The target is the addiction module antidote protein HigA, from Pseudomonadota.

Target sequence: MPEMFDPPHPGSSLASARDALNLSAEQFASNLSVSSKSISQVIRGEAPITPELAVKFTSAISGPDSAMWLRMQATYDDWQRKHHNPQEL

Starting binder sequence: PKEIIKKILKKIIEILDEIFYGINTYLQTKKKRSKGKIKKKLKKIIVKVEKIYIKITRKLKKIIDLLN

Structure prediction before any mutation:
């Protein structure tokens, strides 16, 4: 499979899942058993999807399993690492 | 028997997972680079794709659970 150009943070897919379930931000956070702040940080691309969060997402969202959520995060991280030069100082 | 059917259903889910991953990643990437009307249209398409994926995988998983 050719390498994807600048894939989005997996938070975009999390927001799409919330919308697919027709849930408010607060309902989504409650269903996932996580704080609204934590979910908002991931959705905005400010925090990664951790294995703990991936398990919670799988428990509350039919469809993507934990491995898929972590794969989305890994794809984003790998692209950033390969195409974001080390800091020059 | 039940074990063969479960293996087939699990394989179908694996294929659906790969299809969804590719389509969703592609559309989310396009949405990221889009503006205005096109971005709104892509948001709706992505949500519809995810709804279909969730519905199908949930049904298949229920059938697997009934065979346990």
């Amino acid at each position: 499979m050719p390498e994807m150009f600048d894939p989005p943070h997996p938070g975009s897919s999390l927001a799409s899942a919330r919308d697919a379930l027709n849930l408010s931000a607060e309902q989504f956070a409650s269903n996932l058993s996580v704080s609204s702040k934590s979910i908002s940080q991931v959705i905005r691309g400010e925090a990664p999807i951790t294995p703990e969060l991936a398990v919670k997402f799988t428990s509350a969202i039919s469809g993507p399993d934990s491995a898929m959520w972590l794969r989305m995060q890994a794809t984003y991280d790998d692209w950033q690492r390969k195409h974001h030069n080390p800091q020059e100082l | 028997p039940k074990e063969i059917i479960k293996k087939i259903l699990k394989k179908i889910i694996e294929i659906l997972d790969e299809i969804f991953y590719g389509i969703n990643t592609y559309l989310q990437t396009k949405k990221k680079r889009s503006k205005g009307k096109i971005k709104k249209k892509l948001k709706k398409i992505i949500v519809k794709v995810e709804k279909i994926y969730i519905k199908i995988t949930r049904k298949l998983k229920k059938i697997i659970d009934l065979l346990n």

All structures and binding outcomes here are computed predictions, not measurements.

## Trial 1: E18S

Binding after E18S is predicted to be weaker than for the starting design, which is the first baseline. E18, on the binder's first helix, forms a salt bridge with target R71. Serine is short and uncharged, and only grazes target M68. Losing the charge pair is the likely cost, and new packing between binder I54 and target I61 does not make up for it. The edit is dropped.

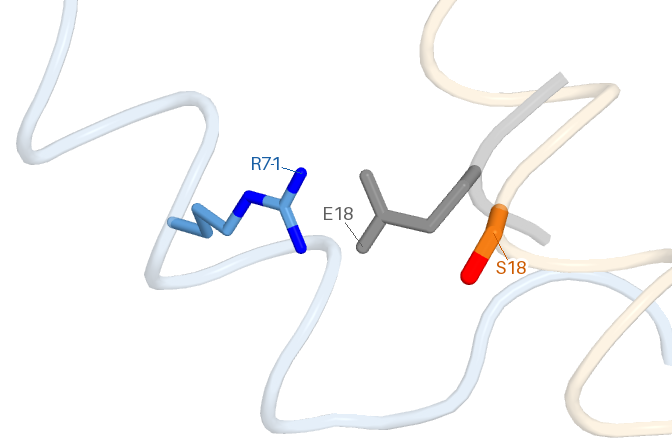
E18S beside target R71, with the old side chain in gray, the new one in orange and the target in blue. Here and below, any dashes link polar atoms that lie close in one sampled model; the discussion ignores those that don't recur across predictions.

## Trial 2: F20D and Y21L

Together, F20D and Y21L are predicted to be affinity-reducing. On the first helix, F20 rests against target M68, while Y21 lies against target R71 and M72 and hydrogen-bonds to T75. The new aspartate merely brushes target P64. The leucine reaches target M68 and M72 but has no hydroxyl to offer T75. This methionine-rich surface probably suits aromatic rings, though the loss cannot be assigned to either edit alone. Neither is kept.

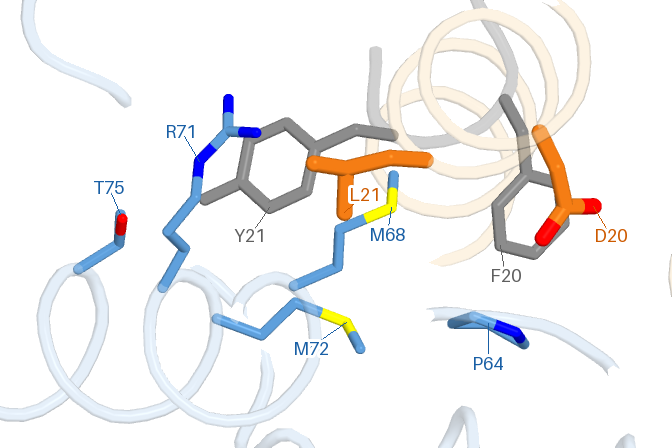
F20D and Y21L with target P64, M68, R71, M72 and T75.

## Trial 3: K51R and T57I

The K51R and T57I edits, both on the second helix, boost predicted affinity for the target. Like the lysine, R51 leans on target A20, but it adds hydrogen bonds to the backbone of D19 and A20. Arginine's guanidinium group is a good donor for carbonyls exposed near the end of a helix. I57 keeps threonine's contact with target G63 and extends it to S62. Either edit or both may supply the gain, and both enter the baseline.

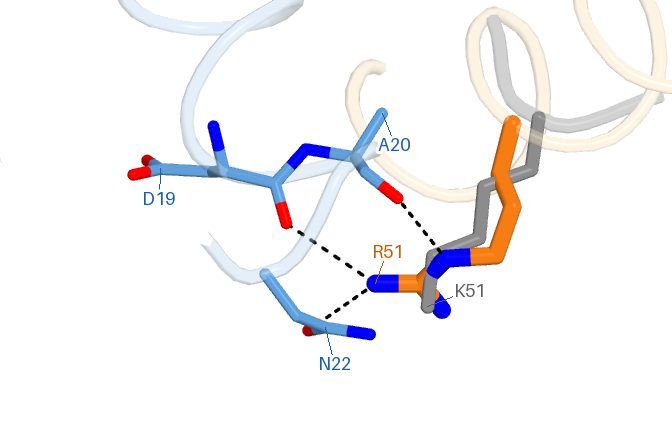
K51R with target D19, A20 and N22.

## Trial 4: E50H

Binding after E50H is computed to be stronger. On the second helix, E50 sits against target S16, A17 and A20, with a hydrogen bond to the A17 backbone. Histidine instead settles against target S13 and S16. A mostly neutral ring may be easier than a carboxylate to bury on these small, uncharged residues. Elsewhere, binder R58 gains a hydrogen bond to the backbone of target I61, while binder K32 and I57 lose their links to target P7 and S62, respectively. E50H joins the baseline.

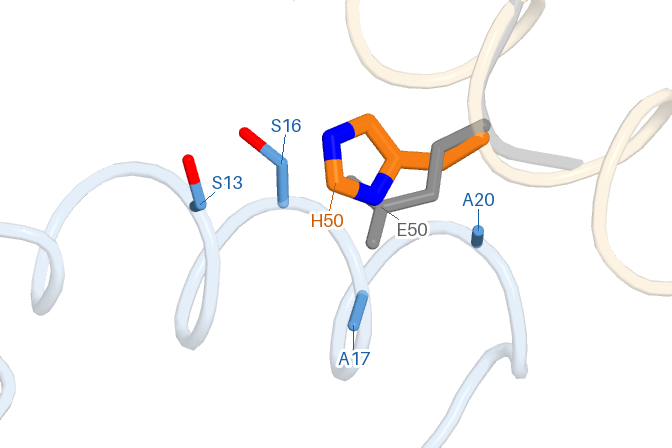
E50H with target S13, S16, A17 and A20.

## Trial 5: R58W

R58W is modelled as affinity-neutral. R58, on the second helix, hydrogen-bonds to the backbone of target A60 and I61 and rests against S62. Tryptophan gives up those bonds but stays against target S62, where it forms a backbone hydrogen bond. Binder I54 also shifts from target I61 to S62. The new arrangement appears to be an even trade, and the baseline keeps R58.

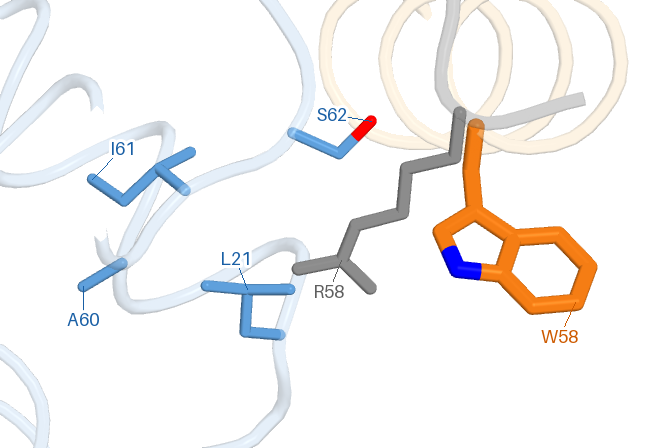
R58W with target L21, A60, I61 and S62.

## Trial 6: G22P

The G22P edit leaves predicted affinity about where it was. Neither residue makes a lasting target contact from this position in the first helix. Binder I57 regains target S62, while binder T25 loses target F5. Proline usually strains a helix because it lacks a backbone NH, so a neutral binding prediction should not be read as evidence that folding is unharmed. G22 stays.

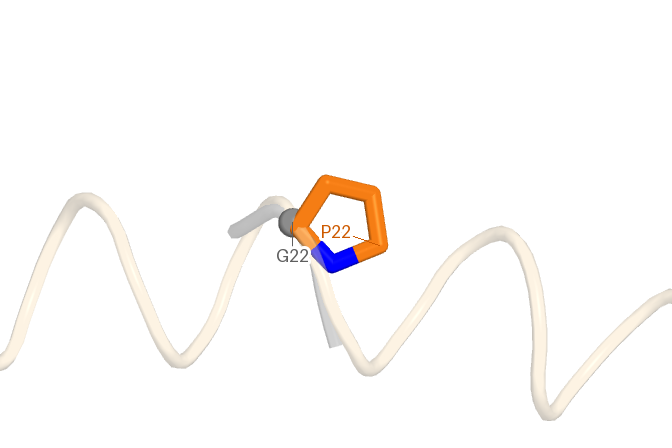
G22P, with no target residue near enough to be drawn.

## Trial 7: P1S

Binding after P1S is predicted to be stronger. The position lies in a loop at the binder's N-terminus, where neither proline nor serine holds a contact with the target. Farther away, binder K32 gains a hydrogen bond to the backbone of target P7, while binder Y21 and T25 come away from target M72 and F5, respectively. These mixed changes do not explain the gain. P1S is carried into the baseline.

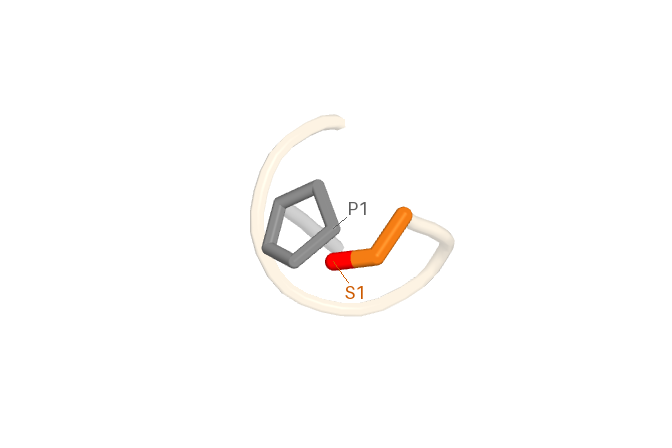
P1S, with no target residue close enough to appear.

## Trial 8: T25I

The prediction for T25I is affinity-neutral. T25, on the first helix, touches target M4. Isoleucine exchanges that contact for packing against target F5, P7 and T75, and binder Y21 returns to target M72. A nonpolar side chain is a reasonable match for phenylalanine and proline, yet the broader contact brings no clear benefit. The baseline retains T25.

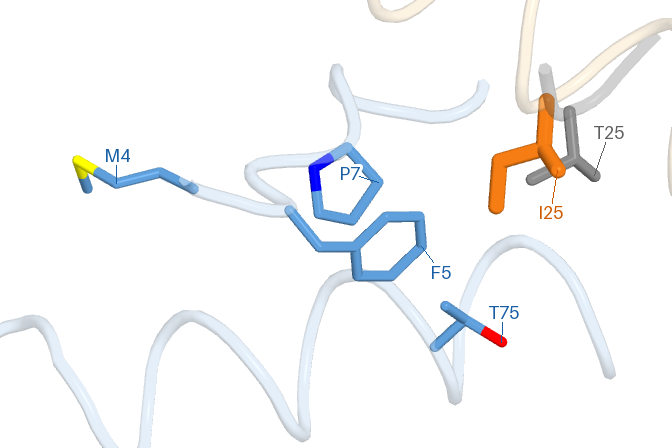
T25I with target M4, F5, P7 and T75.

## Trial 9: R58H

The R58H edit is expected to spare affinity for the target. Histidine loses arginine's hydrogen bonds to the backbone of target A60 and I61, but rests on S62 and hydrogen-bonds to it. Binder Y53 and K61 also lose their bonds to the backbone of target G63 and S62, respectively. Taken with R58W, this suggests that the target loop accepts different ways of being held, perhaps because each variant stays against S62. The edit is not kept.

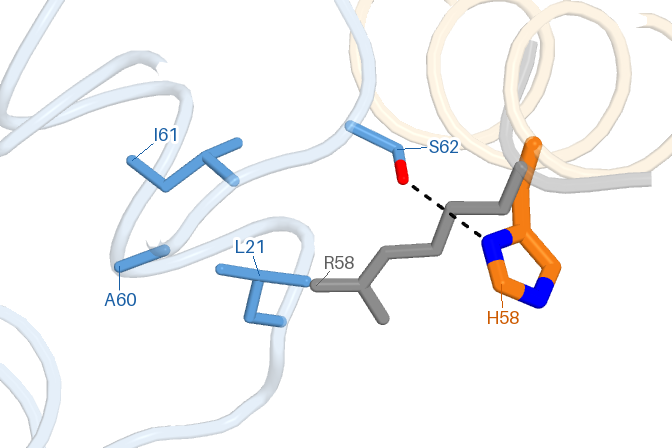
R58H with target L21, A60, I61 and S62.

## Trial 10: Q28K

Binding after Q28K is predicted to be far weaker. Q28, on the first helix, fits against target P8 and S12 and hydrogen-bonds to S12 and S16. Lysine keeps these partners and even adds bonds to target S13 and the S12 backbone. However, binder D17 and F20 lose target M68, and binder K32 no longer lies against target P8. Lysine may pay heavily to bury its charge where a neutral amide sat, and its length may disturb how the helix seats. Extra hydrogen bonds do not guarantee a better interface. Q28 stays.

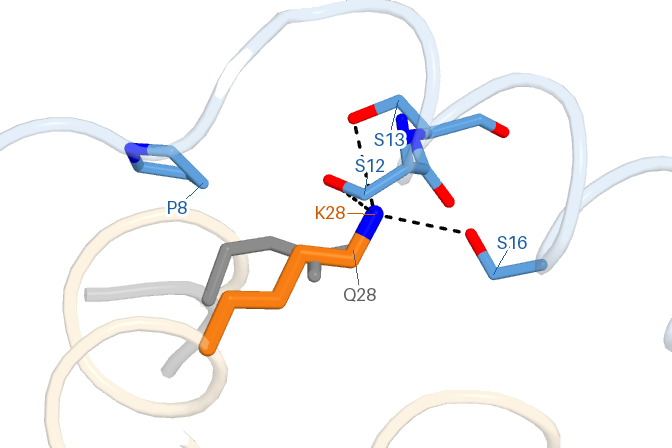
Q28K with target P8, S12, S13 and S16.

## Trial 11: V47M

V47M comes out as affinity-neutral in the prediction. Valine, on the second helix, lies against target D19 and A20, and methionine covers the same residues. Binder Y21 picks up target M72, and binder T29 picks up target F5. The smaller side chain seems to provide all the nonpolar contact this spot rewards, and the baseline is unchanged.

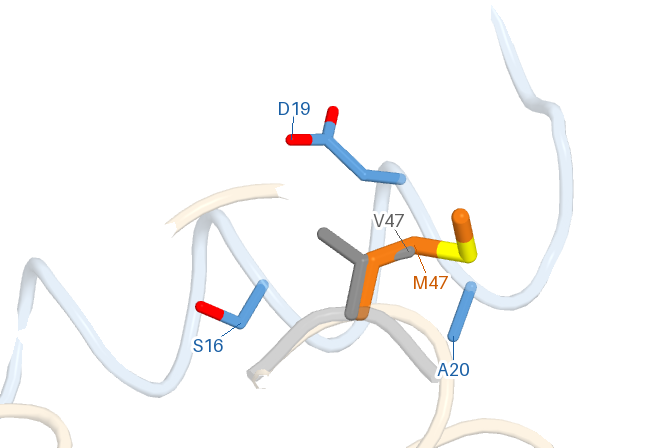
V47M with target S16, D19 and A20.

## Trial 12: T29I

The T29I edit has little effect on computed affinity. T29, on the first helix, only skims M4, F5, P7 and P8 in the target's N-terminal loop. Isoleucine makes firmer contact with target P7, but binder K32 loses its hydrogen bond to that residue's backbone. The gain and loss may cancel, or this position may simply matter little. T29 remains.

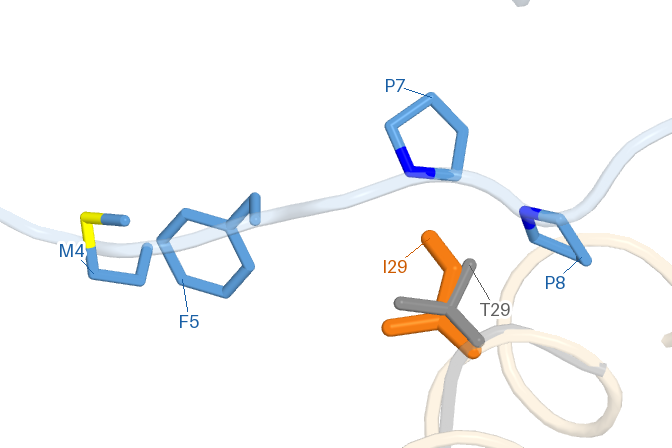
T29I with target M4, F5, P7 and P8.

## Trial 13: R51H

Binding after R51H is predicted to be about the same. In the baseline, R51 both rests on target A20 and hydrogen-bonds to its backbone. Histidine keeps the bond without the packing. That hints that the hydrogen bond, which the original lysine lacks, is the useful feature here, although it does not establish which edit helped in trial 3. R51 is retained.

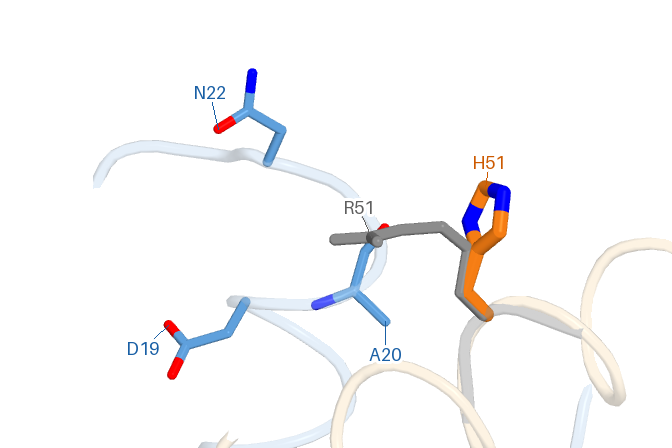
R51H with target D19, A20 and N22.

## Trial 14: N24M

N24M is modelled as affinity-reducing. N24, on the first helix, hydrogen-bonds to target S13. Methionine loses that bond and makes only glancing contact with target S16. Binder D17 and F20 also let go of target M68, and binder Q28 moves its hydrogen bond from the side chain of target S12 to the backbone. The small amide may help position the helix against the serines. The edit is discarded.

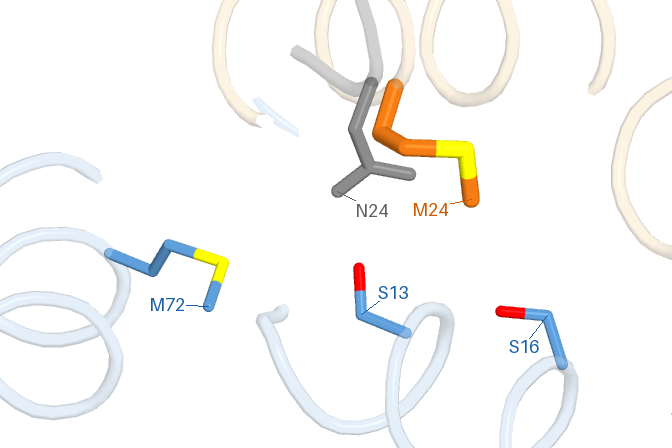
N24M with target S13, S16 and M72.

## Trial 15: N24L

The N24L edit compromises predicted affinity for the target. Leucine does sit against target S13, but its side chain cannot replace asparagine's hydrogen bond. As with methionine, binder D17 and F20 lose target M68, and binder Q28 switches to the backbone of target S12. The repeated pattern suggests that filling this space is no substitute for a well-placed polar group. N24 stays.

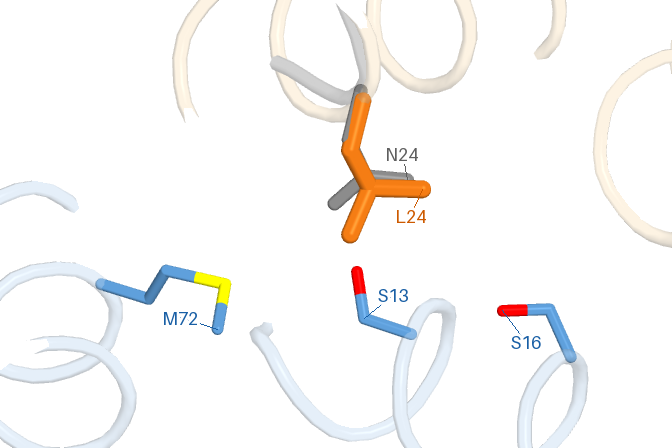
N24L with target S13, S16 and M72.

## Trial 16: K61E

Binding after K61E is expected to be weaker. Binder K61, on the second helix, hydrogen-bonds to the backbone of target S62, which glutamate hardly reaches. Binder R58 also loses its bonds to target A60 and I61, and binder I54 shifts from target I61 to S62. Similar losses are tolerated in trials 5 and 9, so the cause may be their combination, or the new negative charge near the target's backbone carbonyls. The baseline keeps K61.

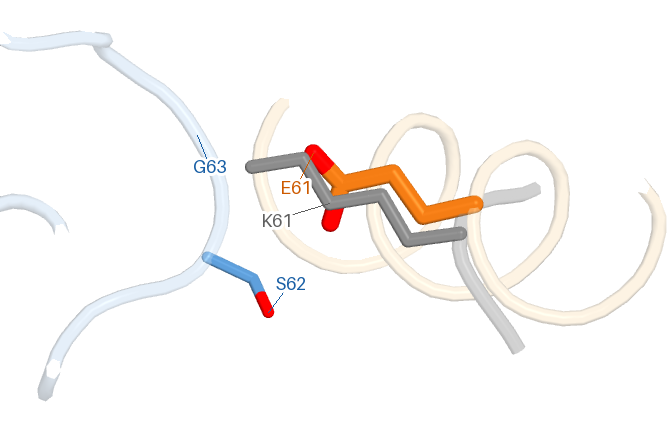
K61E with target S62 and G63.

## Trial 17: T29M

The computed effect of T29M is affinity-neutral. Like threonine, methionine only brushes the target's N-terminal loop, now at F5, D6 and P8. Binder H50 gains a contact with target A17. With isoleucine also neutral, binder position 29 looks like an edge of the interface where added nonpolar bulk earns little. The edit is not carried forward.

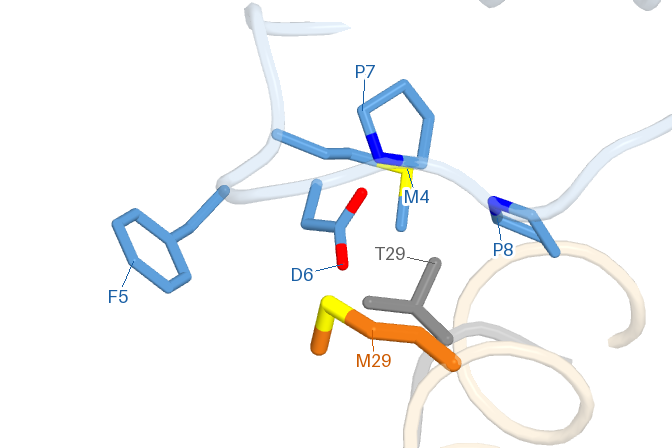
T29M with target M4, F5, D6, P7 and P8.

## Trial 18: N24S and H50N

The N24S and H50N edits together lower predicted affinity. Serine is polar but shorter than asparagine, and it loses the hydrogen bond to target S13. On the other helix, N50 keeps histidine's contact with target S16 but also loses S13. Binder Q28 again shifts to the backbone of target S12. A looser hold on these serines would fit the other edits at position 24, though the separate effects here are unknown. Both edits are dropped.

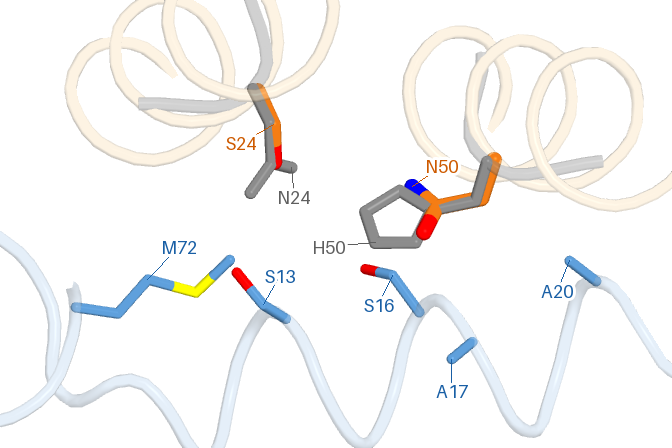
N24S and H50N with target S13, S16, A17, A20 and M72.

## Trial 19: D17M

Binding after D17M is predicted to be essentially unchanged. D17, on the first helix, rests against target M68 but sits near the like charge of target D65. Methionine removes that pairing and lies against both residues. Meanwhile, binder Y53 and K61 lose their hydrogen bonds to the backbone of target G63 and S62. The repulsion may be mild, or its relief may be offset by those losses. D17 stays.

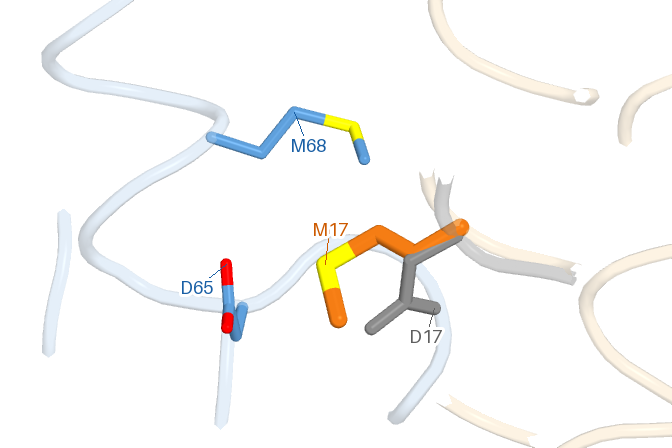
D17M with target D65 and M68.

## The final design

The best design is the baseline set in trial 7, carrying P1S, E50H, K51R and T57I. It is predicted to bind far better than the starting design, and its interface is modelled with confidence.

Final binder sequence: SKEIIKKILKKIIEILDEIFYGINTYLQTKKKRSKGKIKKKLKKIIVKVHRIYIKIIRKLKKIIDLLN

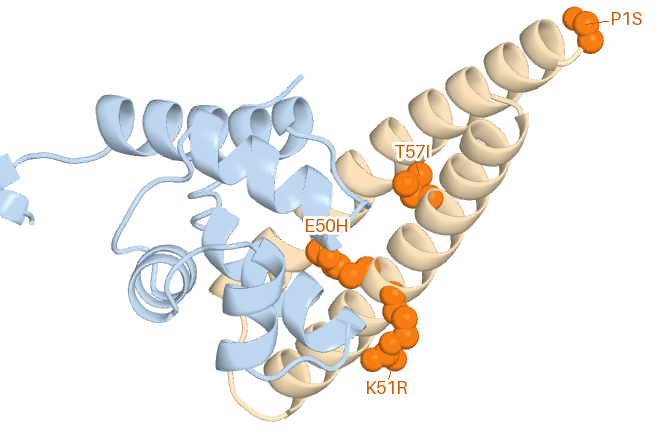
The final complex, with the target in pale blue, the binder in pale orange and side chains that differ from the start as orange spheres.

## What HigA wants from a binder

The predictions favor neutral polar side chains against target S12, S13 and S16: asparagine at binder position 24, glutamine at 28 and histidine rather than glutamate at 50. On the first helix they also favor an acid at 18 to pair with target R71, and the aromatic pair F20 and Y21 over the surface around target M68. Binder K32 pairs with target D6, though no trial tests it.

On the second helix, the favored design offers hydrogen-bond donors to the target backbone from positions 51, 58 and 61. Histidine does about as well as arginine at 51 or 58, as does tryptophan at 58. Binder Y53, I54 and I57 supply packing around target I61 to P64, but the first two are untested and I57 is supported only together with R51.

Above all, the predictions argue against lysine at binder position 28. They also disfavor nonpolar residues at 24, serine at 18, glutamate at 61, and the pairings of F20D with Y21L and N24S with H50N. Extra nonpolar bulk at 17, 25, 29 or 47 is tolerated but brings no predicted gain.